The target was a bacterial four-helix bundle protein. The site considered here was a mostly helical surface where hydrophobic side chains lay among polar and charged ones.

Target sequence: MYRFALEIIRFIDELPKGKTTETIDNQPLRSSTSIGANIVEANSVSSKKGFINFFNYALKSANETKFWLGLLRDSGKADKDGSNNLLRETTEIANILASSILTLKGKK

Starting design, an 80-residue minibinder: DLEKEAKAIISVAKLVMKVVGVDDEDVEETERRVFDYVDDNPDATPPEIVDYAESAVLNFAPDSQKPFVKSFMKKLKEIL

Co-folded model of the target and the binder:
């Protein structure tokens, strides 16, 4: 997640400056850094339910990041190849989180 | 059942690797190694699978992140 967050920062820093870009720039940064923060918080809990809850928060943040990256790509504000690479990585993270949540719940 | 627990362990191991910045190619290699271990060791217990997964993750994890990896995998073992 740390390397992924750095990639998001670089991607945002390369966006063309403008009214729309300045309005939404912080959203994919905020949501993407929240993914990592919630995973780290899961390490601090003492219960399986709490562990799963932080994974759910991370999944929500991953899905939000996909929304913002898609919006930047489809609006023409961001480089298409860079957006698609980040979207691919974010989708993989979301899929891993969703799979982890379902499997951990299924055990208990 | 063991297959479900192995999948959970693999999913968490992949997540840990992405958190610490392991390249996608190495994440996929680690996943293959853990699946192969489970296939080759049908009698493996969930803690044994977690221990193997941890070792595989540590092969690729940056040295500065190895304490985090060890802590997270220990937590996983405790909740399984």
């Amino acid at each position: 997640m740390y390397r992924f967050a750095l990639e998001i920062i670089r991607f945002i820093d390369e966006l063309p400056k403008g009214k729309t870009t300045e309005t939404i720039d912080n959203q994919p940064l905020r949501s993407s850094t929240s993914i990592g923060a919630n995973i780290v918080e899961a390490n601090s809990v003492s219960s399986k339910k709490g562990f799963i809850n932080f994974f759910n928060y991370a999944l929500k943040s991953a899905n939000e990041t996909k929304f913002w990256l898609g919006l930047l790509r489809d609006s023409g504000k961001a480089d298409k190849d860079g957006s698609n690479n980040l979207l691919r990585e974010t989708t993989e993270i979301a899929n891993i989180l969703a799979s982890s949540i379902l499997t951990l719940k299924g055990k208990k | 059942d063991l297959e479900k627990e192995a999948k959970a362990i693999i999913s968490v191991a992949k997540l840990v690797m992405k958190v610490v910045g392991v390249d996608d190619e190495d994440v996929e290699e680690t996943e293959r190694r853990v699946f192969d271990y489970v296939d080759d060791n049908p009698d493996a217990t969930p803690p044994e699978i977690v221990d193997y997964a941890e070792s595989a993750v540590l092969n690729f994890a940056p040295d500065s992140q190895k304490p985090f990896v060890k802590s997270f995998m220990k937590k996983l073992k405790e909740i399984l």

All structures and changes in binding described here were computed predictions, not measurements. Each variant was made from the best design so far, and substitutions always refer to the binder. The starting design could not be placed on the target with confidence.

The first variant carried A8S, in helix 1, where Ala8 had no assignable contacts. The prediction was that it should bind about as avidly as the starting design. It too lacked a reliable placement, so it revealed little about this position, and alanine stayed.

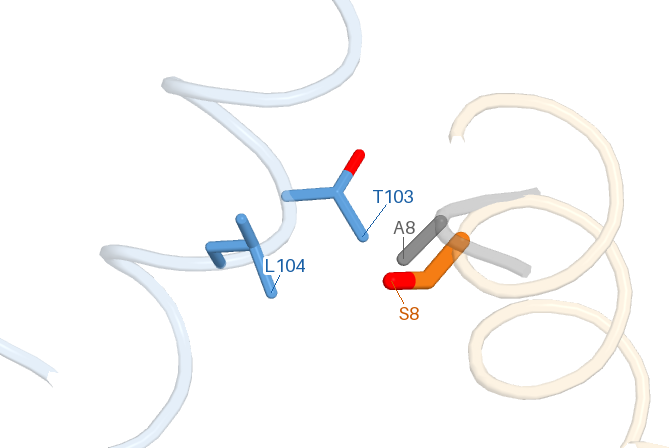
A8S near target Thr103 and Leu104, with the old side chain gray, the new one orange and target residues blue. Each close-up shows one of several predicted models, with close polar atoms joined by dashes; a bond that most other predictions lack is treated as absent in the text.

K4N replaced Lys4 in helix 1, likewise without defined contacts. Against the starting design, it likely won on binding, and it was carried forward. The binder now took a definite position, with Asn4 hydrogen-bonding to the backbone of target Thr103 and resting against Thr103 and Gly106. A short amide may have suited this helix end better than a long, charged side chain.

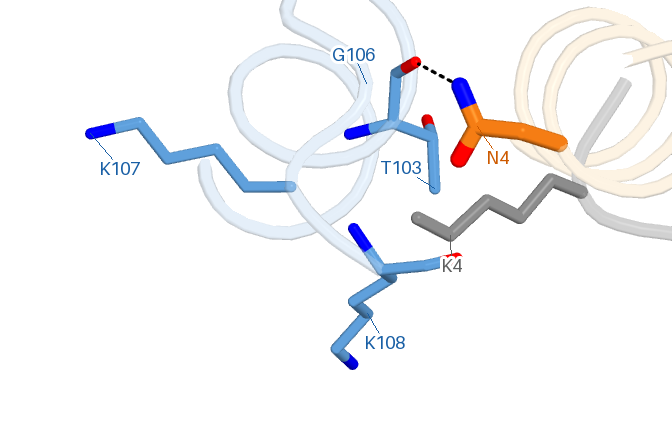
K4N with target Thr103, Gly106, Lys107 and Lys108.

K18R altered a helix 1 lysine that lay against target Glu92 and Ile96 and formed a salt bridge with the glutamate. Its predicted effect was to weaken binding greatly. No dependable complex emerged. Since arginine kept the charge, its bulkier tip may have been the difficulty.

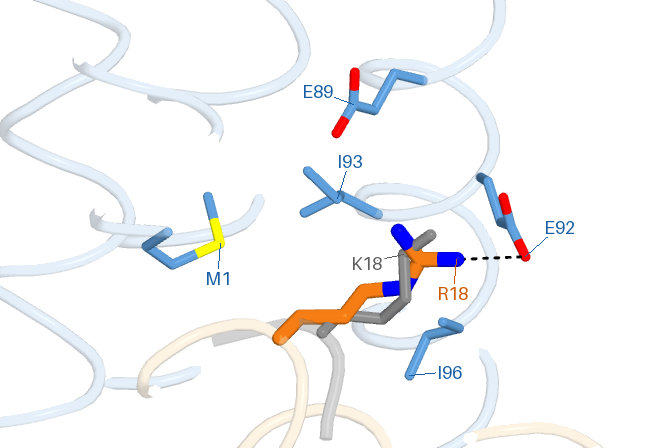
K18R with target Met1, Glu89, Glu92, Ile93 and Ile96.

L80T changed the binder's last residue, which only grazed target Leu104. The variant was modelled as a far worse binder than the best design so far. Its placement became uncertain, which so slight a contact did not explain; Leu80 may have supported the binder's own fold.

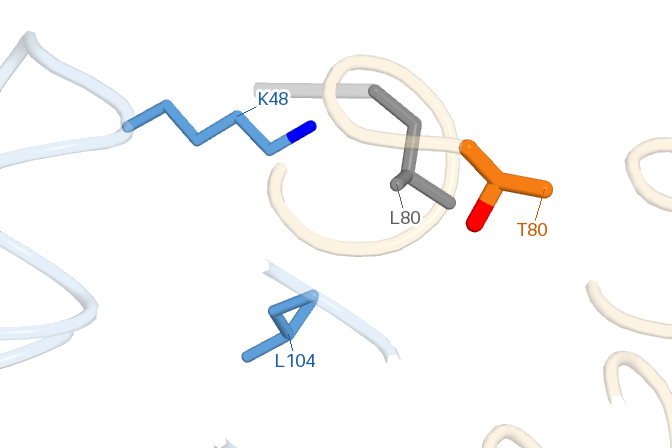
L80T beside target Lys48 and Leu104.

F72M replaced a helix 4 ring that pressed against target Ile39, Ala42, Asn43, Phe51 and Phe55. Assessed for binding, the variant was predicted to be stronger than the best design so far, and it took over that role. Met72 retained contact with target Ile39, Asn43 and Phe51 and added a backbone hydrogen bond to Asn43. The flexible side chain perhaps let the helix settle more comfortably.

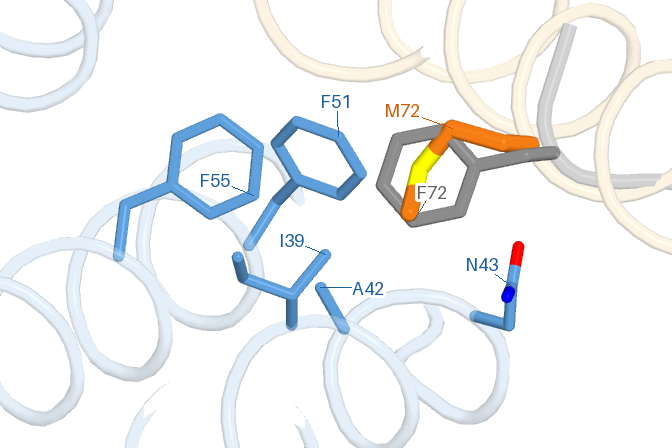
F72M among target Ile39, Ala42, Asn43, Phe51 and Phe55.

K75P lay in helix 4, where Lys75 touched target Asn43 and Phe51 and hydrogen-bonded to the backbone of Val45. This binder was expected to bind far less avidly than the best design so far. It found no settled position. Proline could not supply lysine's hydrogen bond and probably distorted the helix too.

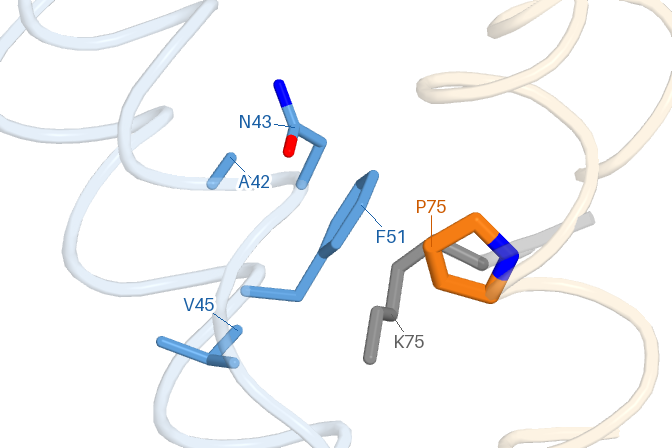
K75P with target Ala42, Asn43, Val45 and Phe51.

L76I+I79V changed two helix 4 residues: Leu76 brushed target Leu104, and Ile79 leaned on target Lys48 and Phe51. Against the best design so far, the pair likely lost on binding by a wide margin. The complex became uncertain. Altered hydrophobic packing was a plausible cause, but this variant could not separate the substitutions.

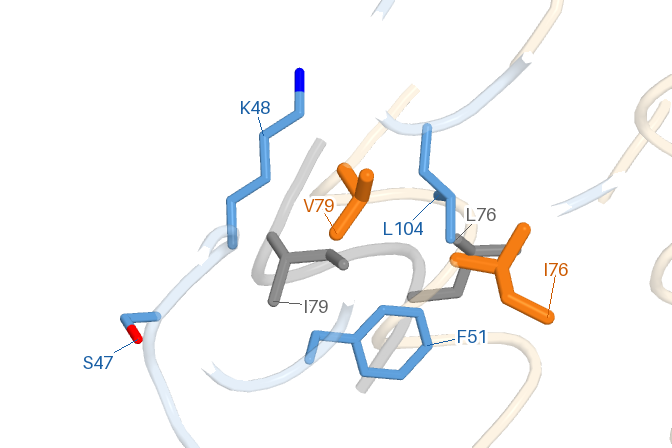
L76I+I79V with target Ser47, Lys48, Phe51 and Leu104.

K18E reversed the charge of the lysine that paired with target Glu92 and touched Ile96. Its computed effect was to weaken binding sharply. Glu18 still touched Ile96 and made a backbone-to-backbone hydrogen bond with target Met1, but its negative charge sat near Glu92. Trading attraction for repulsion probably drove the loss.

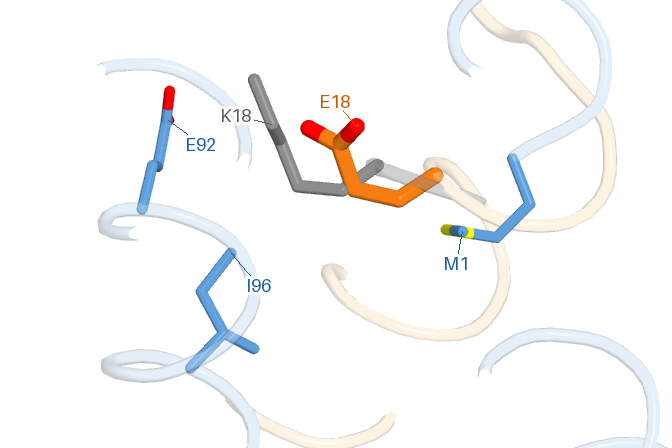
K18E with target Met1, Glu92 and Ile96.

A8V enlarged Ala8, which by now sat against target Thr103 and Leu104. The variant was predicted to be a much worse binder than the best design so far. No reliable arrangement remained, suggesting that branched valine crowded a close approach between the helices.

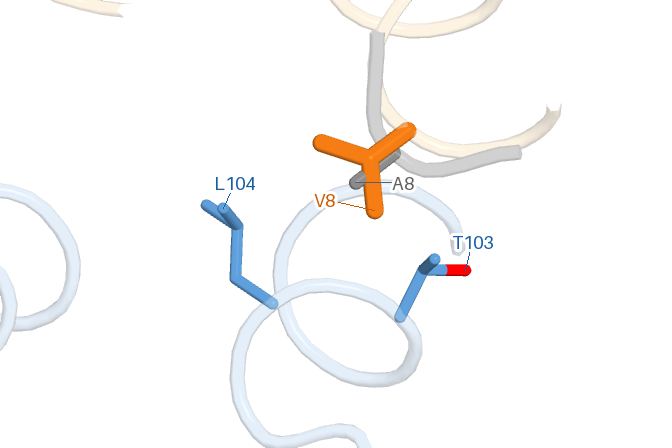
A8V beside target Thr103 and Leu104.

L76I was then tried alone, at the leucine that skimmed target Leu104. In the computed assessment, it bound far less strongly than the best design so far. The binder again lacked a clear position, so this substitution could have accounted for the earlier pair's result, leaving I79V unresolved. The marginal contact explained little; branching near the backbone may have disturbed helix 4.

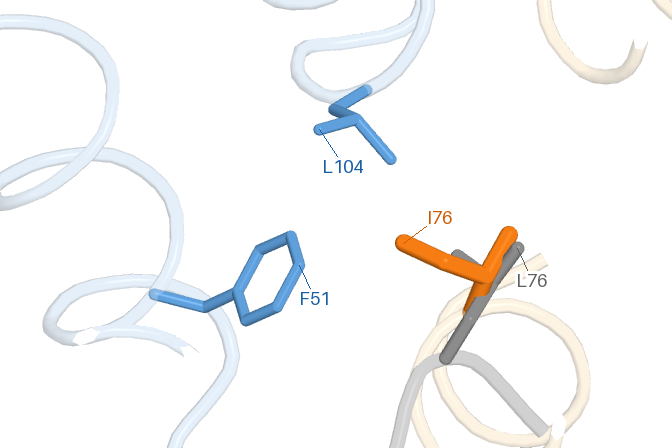
L76I near target Phe51 and Leu104.

S71K replaced a helix 4 serine that hydrogen-bonded to target Asn43. By prediction, this binder should have bound less avidly than the best design so far. Lys71 lay against Asn43 without the hydrogen bond, whose loss was the likely cost.

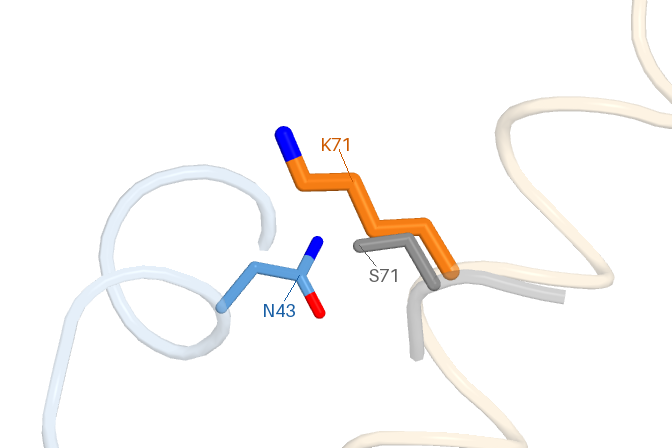
S71K beside target Asn43.

V19F+K70R combined substitutions in helices 1 and 4. Val19 touched target Met1 and Ile39 and shared a backbone hydrogen bond with Met1, while Lys70 had no lasting target contact. Against the best design so far, the pair was predicted to win on binding, and both were kept. Phe19 preserved valine's contacts and also reached target Gly36 and Val40, whereas Arg70 remained unengaged. The ring's broader coverage seemed the likelier cause, though the pair alone could not establish that.

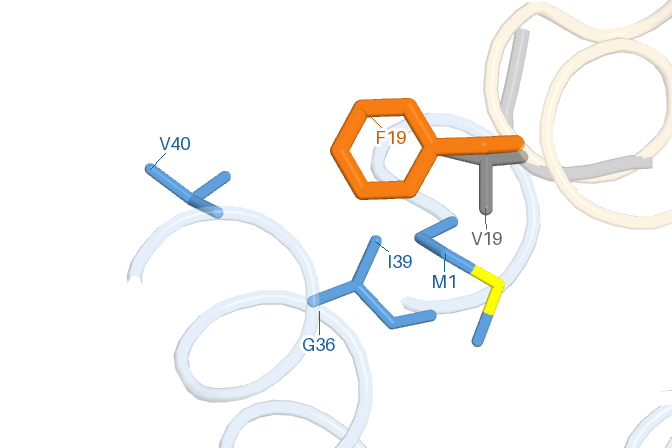
V19F with target Met1, Gly36, Ile39 and Val40.

V20K+F68E replaced Val20 in helix 1, which had no consistent target contact, and Phe68 in helix 4, which lightly touched target Ile39, Val40 and Asn43. The modelled effect was to weaken binding severely. The binder could no longer be placed reliably. Either new charge might have disrupted hydrophobic packing, within the binder or at the interface.

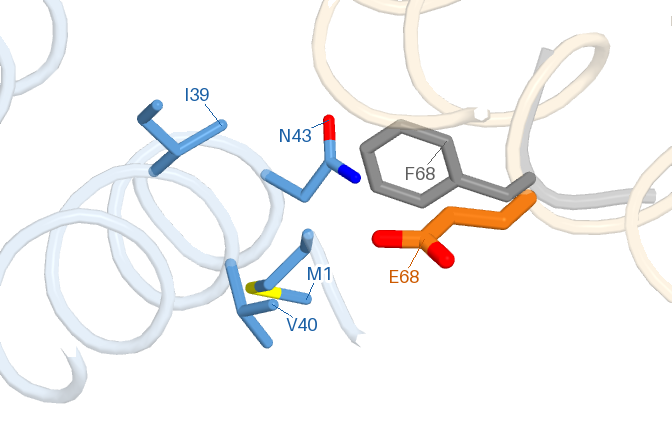
F68E with target Met1, Ile39, Val40 and Asn43.

L15K+I79Q changed Leu15 in helix 1, which nestled among target Ile39, Phe55, Ile96 and Leu97, and Ile79, which met target Lys48 and Phe51. The variant was computed to be a far worse binder than the best design so far. It gave no trustworthy complex. Burying lysine's charge in a hydrophobic patch was a plausible penalty, but its share could not be separated from that of I79Q.

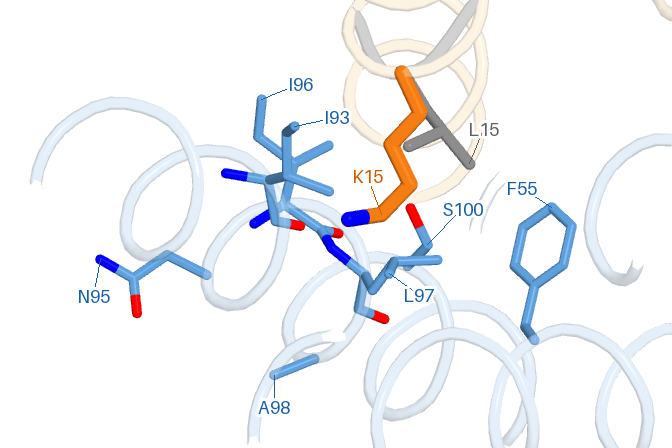
L15K, with the variant laid onto the earlier design's pose, among target Phe55, Ile93, Asn95, Ile96, Leu97, Ala98 and Ser100.

K18Q put a neutral amide in place of the lysine contacting target Glu92 and Ile96. Assessed against the target, the variant was predicted to bind much less strongly than the best design so far. Gln18 kept Ile96 but lost the salt bridge, and binder Lys7 lost contact with target Thr103. Together with K18R and K18E, this suggested that both lysine's charge and its shape mattered.

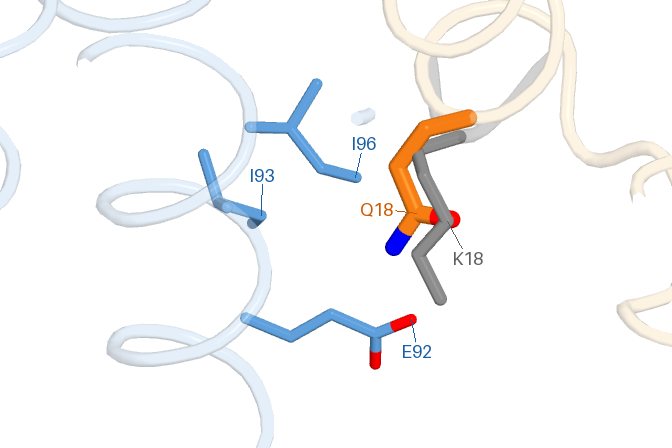
K18Q with target Glu92, Ile93 and Ile96.

S11N changed a helix 1 serine that lay against target Ser99 and Ser100, hydrogen-bonding to both and to the backbones of Ile96 and Ser100. This binder was expected to bind more avidly than the best design so far, and it was carried forward. Asn11 stayed against both serines and hydrogen-bonded instead to the Ser99 backbone and to target Thr103. Its longer reach may have given better bonding geometry.

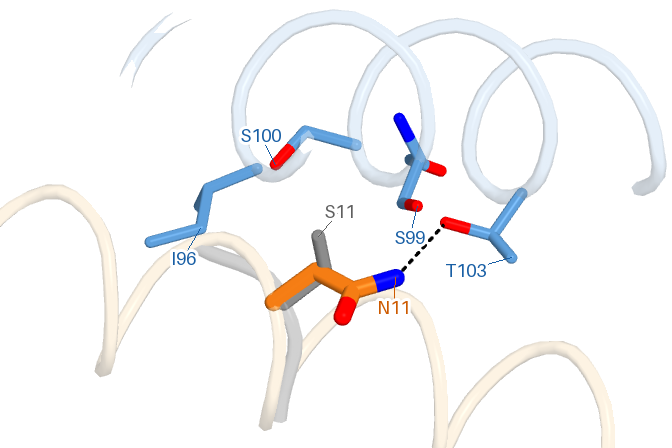
S11N with target Ile96, Ser99, Ser100 and Thr103.

A8F placed a ring where Ala8 met target Thr103 and Leu104. Against the best design so far, it likely lost heavily on binding. Phe8 kept those contacts and added target Ser100, but binder Asn11 lost its packing against Ser99 and Ser100, and its hydrogen bond moved from Ser99's backbone to the side chain. Target Glu89 gained a salt bridge with binder Lys18 but also a like-charged neighbor in binder Asp24. The ring probably displaced helix 1, consistent with the crowding inferred for valine.

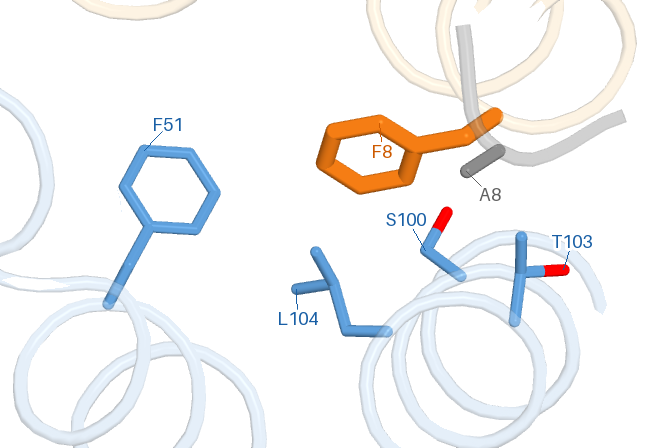
A8F with target Phe51, Ser100, Thr103 and Leu104.

F19V restored valine where Phe19 covered target Met1, Gly36, Ile39 and Val40, leaving binder Arg70 in place. Its predicted effect was to weaken binding. Val19 kept Met1, Ile39 and the backbone hydrogen bond but no longer reached Gly36 or Val40. This isolated a benefit of Phe19, probably from its wider hydrophobic coverage.

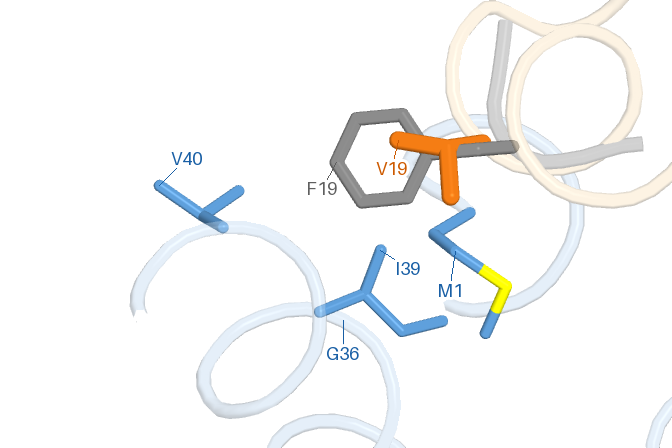
F19V with target Met1, Gly36, Ile39 and Val40.

M72R replaced the methionine that touched target Ile39, Asn43 and Phe51 and made a backbone hydrogen bond to Asn43. The variant was modelled as a far worse binder than the best design so far. No definite placement remained. This largely nonpolar patch had accommodated phenylalanine and methionine but probably could not bury a charge.

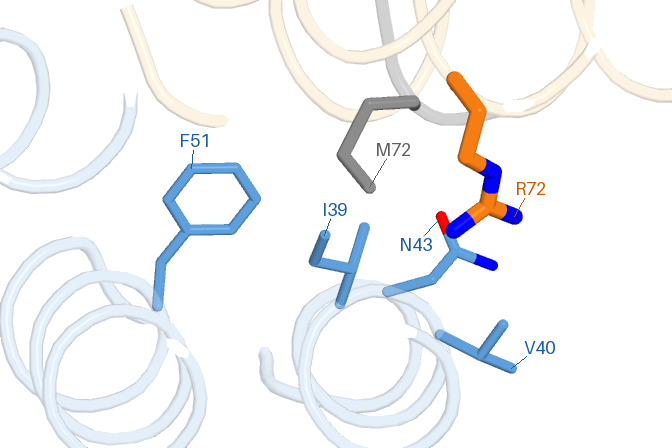
M72R with target Ile39, Val40, Asn43 and Phe51.

The best design overall carried K4N+S11N+V19F+K70R+F72M. It was predicted to bind far better than the starting design, with a confidently modelled interface.

Final sequence: DLENEAKAIINVAKLVMKFVGVDDEDVEETERRVFDYVDDNPDATPPEIVDYAESAVLNFAPDSQKPFVRSMMKKLKEIL

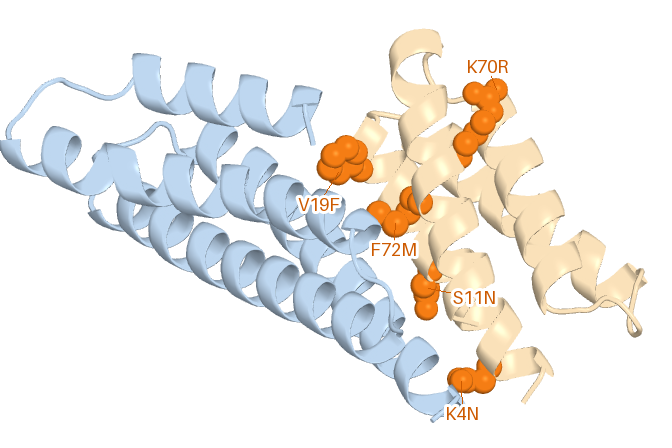
The whole final complex, with the target pale blue, the binder pale orange and side chains that differ from the start as orange spheres.

The predictions favored a binder that presented helices 1 and 4 to the target around a hydrophobic center. Binder Leu15 sat among target Ile39, Phe55, Ile96 and Leu97, an aromatic ring at 19 extended to target Gly36 and Val40, and flexible methionine at 72 suited target Ile39 and Phe51 better than phenylalanine did. Binder Phe68 and Ile79 added nonpolar contacts, although they, like Leu15, were changed only in pairs. Arg70 had no demonstrated role.

Around that center, the predictions favored specific polar side chains: asparagine at 4 for target Thr103, asparagine at 11 for target Ser99 and Thr103, serine at 71 for target Asn43, and lysine at 18 for target Glu92, with Lys75 reaching the backbone of target Val45. They argued against bulk in place of alanine at binder position 8, arginine or an uncharged or acidic residue at 18, arginine at 72 and proline at 75. They also favored keeping binder Leu76 and Leu80 over isoleucine and threonine, respectively, even though those leucines hardly met the target.